Scientist: An arginine sits at the end of a helix in our target, holo-[acyl-carrier-protein] synthase from Nitrososphaerota, where a nanobody's CDR1 and CDR3 are modelled to meet.

The target is: MKLLIGIDLQDLKKFRRAVNRSGDRFLKRIFTEREISYCYRFKDPIPHLAARFSAKEAFAKALKPVLEGRVFEWREIEVVSRGGKPVFNFSKRVMDALEKLGISDVELSLSHSGDYAVAVVLVSKC

The starting nanobody is: QVQLQESGGGLVQPGGSLRLSCAASGSVSGIVAMGWYRQVPGKERELVATININGYTYFADSARGRFTISRGNAKNTVYLQMNNLKPEDTAVYYCWSALEDDPDNKTWGQGTQVTVSS

Structure prediction before any mutation:
């Protein structure tokens, strides 16, 4: 068993500016409709969107050593809430790739505080 | 606890416009987001537009550029302005709302029919 790890940190001021400048085009490139709708149920959706983007980046970083140049779209790496816990919901294409790579478990943790959001992804490879 | 009443649906020719309204009543002080879904018979409901209490908006691709969403002064009414309507926009339109302390659940209206035909 091999462990792969990825971490990502997002500056909330920078992220807020990107959302304000680009609006729906920026959001649609990164997030599913389900992710956007969920985050908009908070008074300030920016920390929640940034944490989810951080999760997608952390996932990509964790897998980079084994992906051999393969790139997934951000929307294929969806973050959903199950029982209040953020978890990944991968597209079929991502799931198939993970199976081929012998990946058995993907764990995610998110947080945000002050001016930052952070995500950590831990991956178990057989 | 929150009740939603849609209005403004009807029959319109292609290229026409309609304005949908949704009024929330009951325990409305906790509403943080409102919006619209639509459903064609035999298909799943699909998102049309969302508006957050602090003015963040999102539109599905099918609505972008043609529809606008706005909130009334009291923040418990939402409007969907639909311009340049197409036959593909024919559906039942449902208003929804979400409470800040229960973000996983939506309250739904009963729906209003929009029919676009020549």
């Amino acid at each position: 068993m091999k462990l792969l790890i990825g971490i990502d940190l997002q500056d909330l001021k920078k992220f807020r500016r990107a959302v304000n400048r680009s609006g729906d085009r920026f959001l649609k490139r990164i997030f599913t409709e389900r992710e956007i709708s969920y985050c908009y149920r908070f008074k300030d959706p920016i920390p929640h969107l940034a944490a989810r983007f951080s999760a997608k980046e952390a996932f990509a970083k964790a897998l980079k050593p084994v992906l051999e140049g393969r790139v997934f779209e951000w929307r294929e790496i969806e973050v959903v809430s199950r029982g209040g816990k953020p978890v990944f919901n991968f597209s079929k294409r991502v799931m198939d790739a993970l199976e081929k790579l012998g990946i058995s478990d993907v764990e995610l943790s998110l947080s945000h505080s002050g001016d930052y959001a952070v995500a950590v992804v831990l991956v178990s490879k057989c | 606890q929150v009740q939603l009443q849609e209005s403004g649906g009807g029959l319109v020719q292609p290229g026409g416009s309609l304005r949908l309204s949704c009024a929330a009543s009951g325990s409305v002080s906790g509403i943080v987001a409102m919006g619209w879904y639509r459903q064609v018979p035999g298909k799943e409901r699909e998102l049309v537009a969302t508006i957050n209490i602090n003015g963040y908006t999102y539109f599905a691709d099918s609505a972008r550029g043609r529809f606008t969403i706005s909130r009334g002064n009291a923040k418990n009414t939402v409007y969907l302005q639909m311009n340049n309507l197409k036959p593909e926009d024919t559906a039942v339109y449902y208003c929804w709302s979400a409470l800040e302390d229960d973000p996983d659940n939506k309250t739904w209206g009963q729906g209003t029919q929009v029919t676009v035909s020549s």

Numbering runs sequentially along each chain, with no antibody scheme. How is the site arranged?

Colleague: That arginine is R41. The target's Y40 and K43 flank it and face the nanobody's CDR2, which also reaches K28 and E33. Every structure and binding outcome here is computed, not measured.

Scientist: What does the mutation I53S do in CDR2?

Colleague: It gives a poorer predicted binder. I53 rests against the target's K43, and the serine variant cannot be placed reliably. Lysine's hydrocarbon stem may need a larger nonpolar partner.

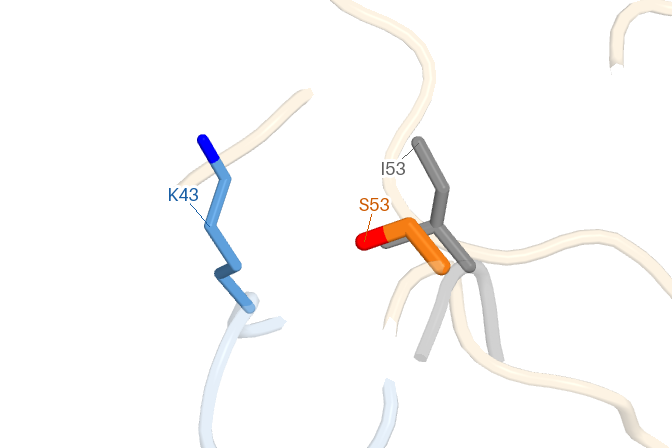
I53S beside the target's K43, with the old side chain gray, the new one orange and target residues blue. Only one of the repeated predictions is pictured each time, with dashes for its possible hydrogen bonds; the text goes by what most predictions agree on, which may be fewer bonds.

Scientist: And V32L, in CDR1?

Colleague: That variant is a far poorer predicted binder. V32 lies against the target's R41 and K43, and with leucine no dependable pose emerges. Space there may be tight.

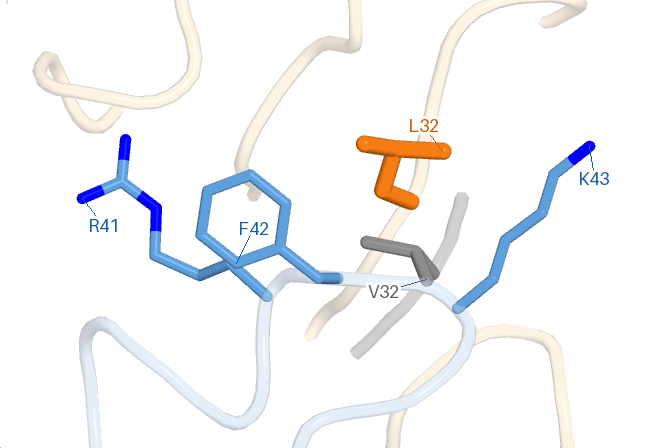
V32L with the target's R41, F42 and K43.

Scientist: What about I53L+Y58F?

Colleague: A far poorer predicted binder, with uncertain placement. The mutations reshape the contact with the target's K43 and remove the hydroxyl from a ring touching its K28, E33, I36 and Y40. Either could be responsible.

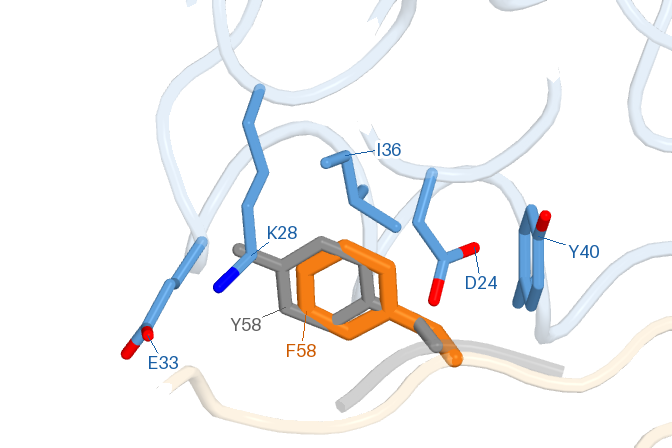
Y58F among the target's D24, K28, E33, I36 and Y40.

Scientist: How does W96T+L99S fare in CDR3?

Colleague: It is a better predicted binder and becomes the baseline. W96 only grazes the target's S37 and R41, while T96, like either residue at 99, makes no consistent contact. The nanobody's Y58 gains a hydrogen bond to the target's K28, but contacts at the mutated positions don't explain the improvement.

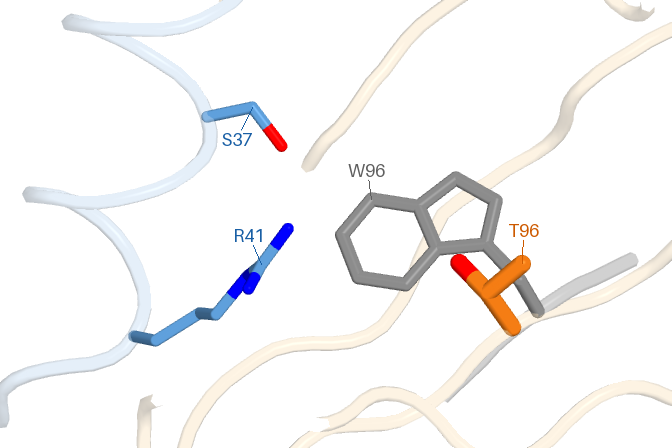
W96T near the target's S37 and R41.

Scientist: What does I53S do on this baseline?

Colleague: Again it makes a poorer predicted binder. Serine only brushes the target's K43, and the nanobody's Y56 loses its hydrogen bond to the target's R16. Both serine results suggest that isoleucine's bulk helps seat CDR2.

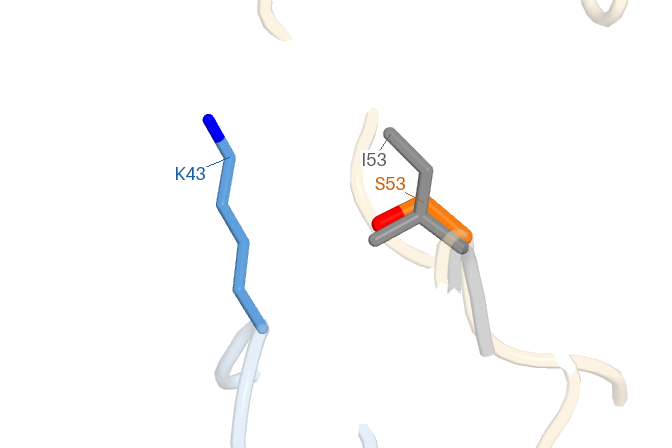
I53S next to the target's K43.

Scientist: What happens with P103W?

Colleague: The result is a far poorer predicted binder. P103 touches the target's F42 and hydrogen-bonds through its backbone to R41, whereas the tryptophan variant has no trustworthy pose. Proline restricts the backbone, so it may hold CDR3 in a shape that suits both contacts.

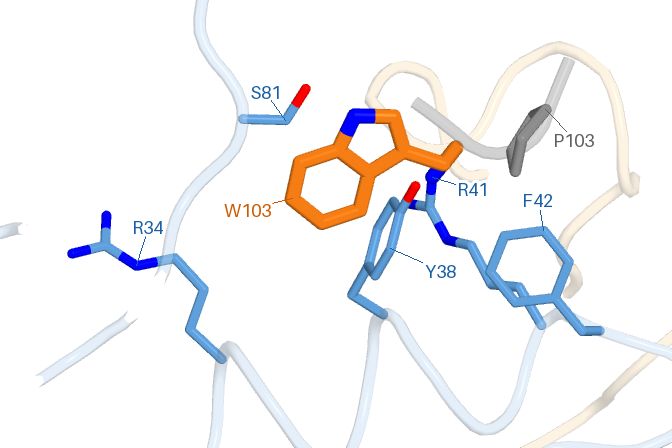
P103W with the target's R34, Y38, R41, F42 and S81.

Scientist: And P103Y+K106L?

Colleague: Also a far poorer predicted binder, without a clear placement. Leucine removes a positive charge near the target's R41, which might ease repulsion, but K106 also lies against that arginine. Losing the proline could account for the result, though K106L is never tried alone.

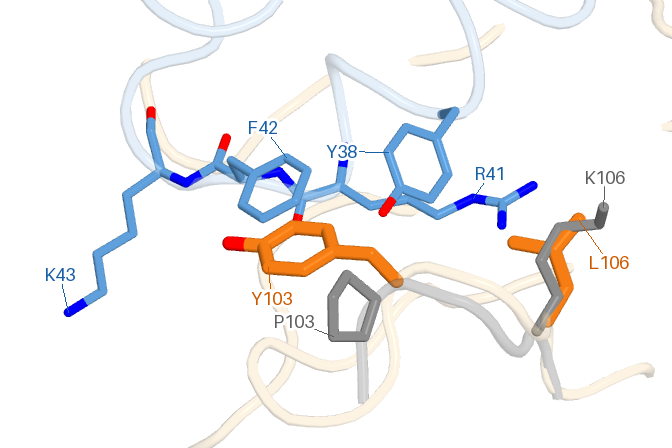
P103Y+K106L laid onto the earlier design's pose, with the target's Y38, R41, F42 and K43.

Scientist: Back in CDR2, what about Y56W?

Colleague: This one is a poorer predicted binder. Tryptophan keeps tyrosine's contacts with the target's Y40, P45 and I46 and adds V19, but drops the hydrogen bond to R16. The nanobody's Y58 also loses its bond to the target's K28. The extra nonpolar surface apparently doesn't compensate.

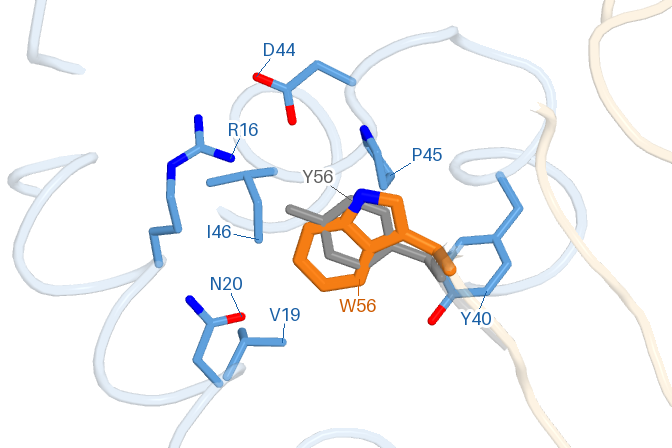
Y56W among the target's R16, V19, N20, Y40, P45 and I46.

Scientist: How about E100Y+N105H?

Colleague: Together they make a far poorer predicted binder, and its position is unresolved. E100 forms a salt bridge with the target's K43, while N105 hardly reaches R41. Losing glutamate is the likelier cause, but the pair doesn't isolate it.

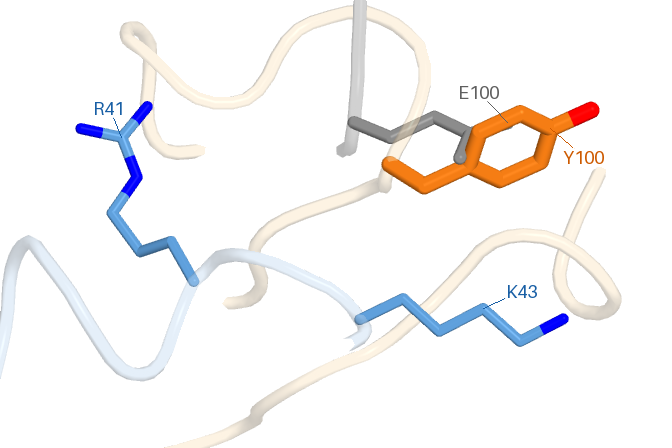
E100Y beside the target's R41 and K43.

Scientist: What does V32S give?

Colleague: A better predicted binder, and the new baseline. Serine replaces valine's contacts with a hydrogen bond to the backbone of the target's R41. The nanobody's E100 trades its salt bridge for a bond to the target's K43 backbone and contact with F42, and T57's backbone bonds to the target's Y40. At the target's K28, Y58's hydrogen bond and R64's contact disappear. Considering leucine too, I infer that a small polar residue lets this region settle against the target's backbone.

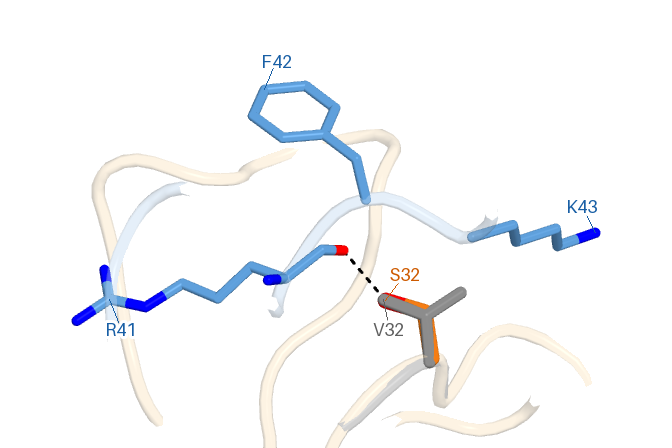
V32S with the target's R41, F42 and K43.

Scientist: And A98G?

Colleague: That is a better predicted binder too, so it carries forward. Alanine presses against the target's R41, and glycine scarcely meets it. The nanobody's Y58 regains its bond to the target's K28, while D104 loses one to the target's Y38. Glycine may give the arginine room or let CDR3 relax, but the contacts don't settle it.

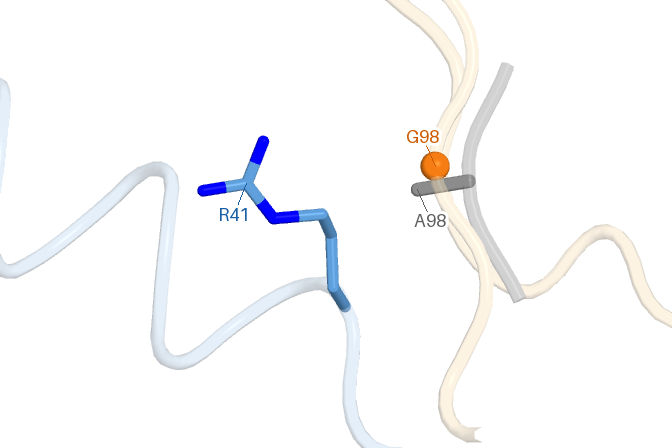
A98G next to the target's R41.

Scientist: What is the effect of Y56E?

Colleague: It yields a far poorer predicted binder with no reliable pose. In this baseline, Y56 nestles against the target's V19, Y40, P45 and I46. Glutamate could in principle pair with the target's R16, but it brings charge to a largely nonpolar patch. Taken with tryptophan's result, that suggests an aromatic of tyrosine's size fits well.

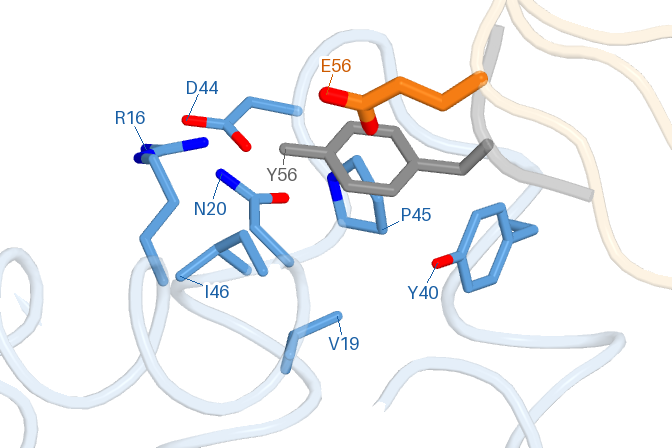
Y56E among the target's R16, V19, N20, Y40, P45 and I46.

Scientist: What about A33V+Y58A?

Colleague: The variant is a far poorer predicted binder and cannot be positioned with confidence. Valine adds bulk where A33 meets the target's R41. Alanine removes a ring that spans the target's L27, K28, E33, I36 and Y40, along with the hydrogen bond to K28. Crowding, lost contact or both could be responsible.

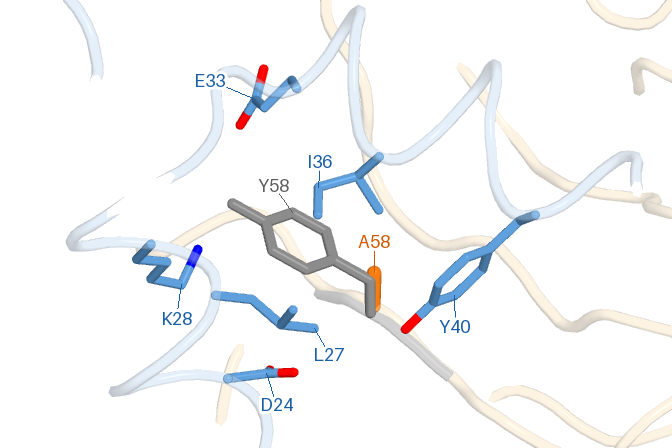
Y58A laid onto the earlier design's pose, with the target's D24, L27, K28, E33, I36 and Y40.

Scientist: And G98K+E100D?

Colleague: Another far poorer predicted binder with uncertain placement. Lysine puts a long, positive side chain beside the target's R41, where glycine leaves space. Aspartate shortens the residue that touches the target's F42 and K43 and bonds to the K43 backbone. Their effects can't be separated.

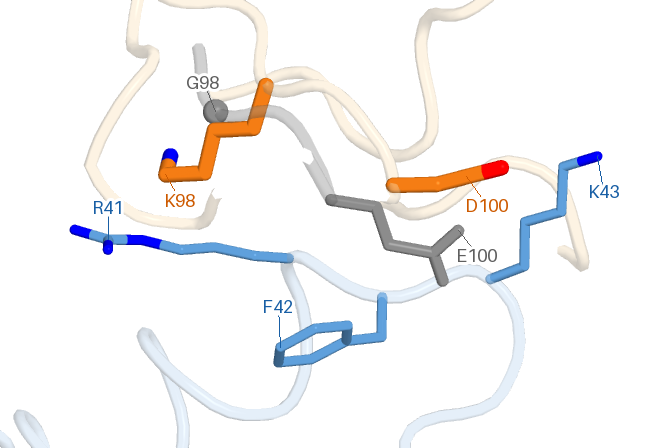
G98K+E100D with the target's R41, F42 and K43.

Scientist: How does E100D+K106R compare?

Colleague: It is a far poorer predicted binder than the baseline. D100 keeps the backbone-to-backbone bond with the target's R41 and the contacts with F42 and K43, but loses the bond to K43's backbone. R106 lies against R41 with the like charge still present, and the nanobody's Y56 leaves the target's V19. Glutamate's extra reach may matter, although aspartate is never tried alone.

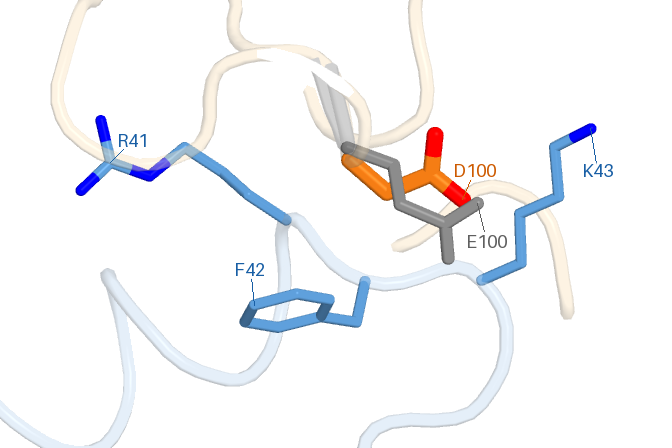
E100D beside the target's R41, F42 and K43.

Scientist: What happens with T50I+T57M?

Colleague: The pair gives a better predicted binder and becomes the baseline. I50 keeps threonine's contact with the target's Y40 and extends to S37. M57 preserves the backbone bond to Y40, while the nanobody's Y58 loses its bond to the target's K28. Fuller nonpolar contact at 50 is a plausible reason, but neither mutation is isolated.

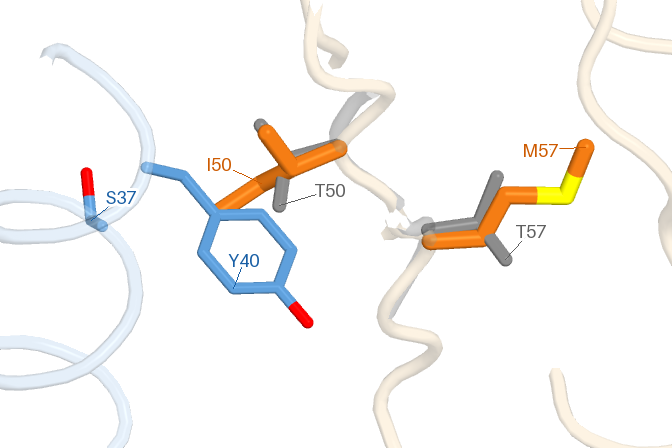
T50I+T57M with the target's S37 and Y40.

Scientist: Which design is best overall?

Colleague: That one, carrying V32S+T50I+T57M+W96T+A98G+L99S. It is a far better predicted binder than the start, with a confidently modelled interface.

Its sequence is: QVQLQESGGGLVQPGGSLRLSCAASGSVSGISAMGWYRQVPGKERELVAIININGYMYFADSARGRFTISRGNAKNTVYLQMNNLKPEDTAVYYCTSGSEDDPDNKTWGQGTQVTVSS

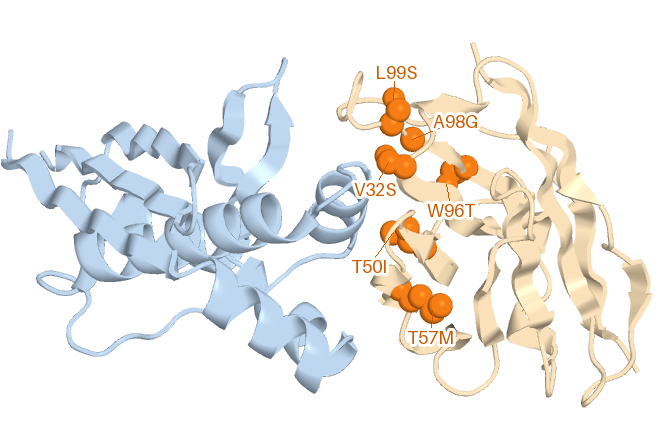
The final complex, with the target pale blue, the nanobody pale orange and side chains that differ from the start as orange spheres.

Scientist: So what does this target want from a binder?

Colleague: The predictions favor hydrogen bonds to the target's backbone from Y40 through K43, supplied by the nanobody's S32, N52, N54 and E100. Near the target's R41 they favor small residues, serine at 32 and glycine at 98, with proline kept at 103. In CDR2 they favor isoleucine at 53 against the target's K43, tyrosines at 56 and 58 around its Y40, and I50 together with M57. The support for keeping E100 and Y58 comes only from paired mutations.

They argue against added bulk at 32 or 103, serine at 53, and tryptophan or glutamate at 56. More tentatively, they disfavor shortening E100 or placing lysine at 98, beside the target's arginine.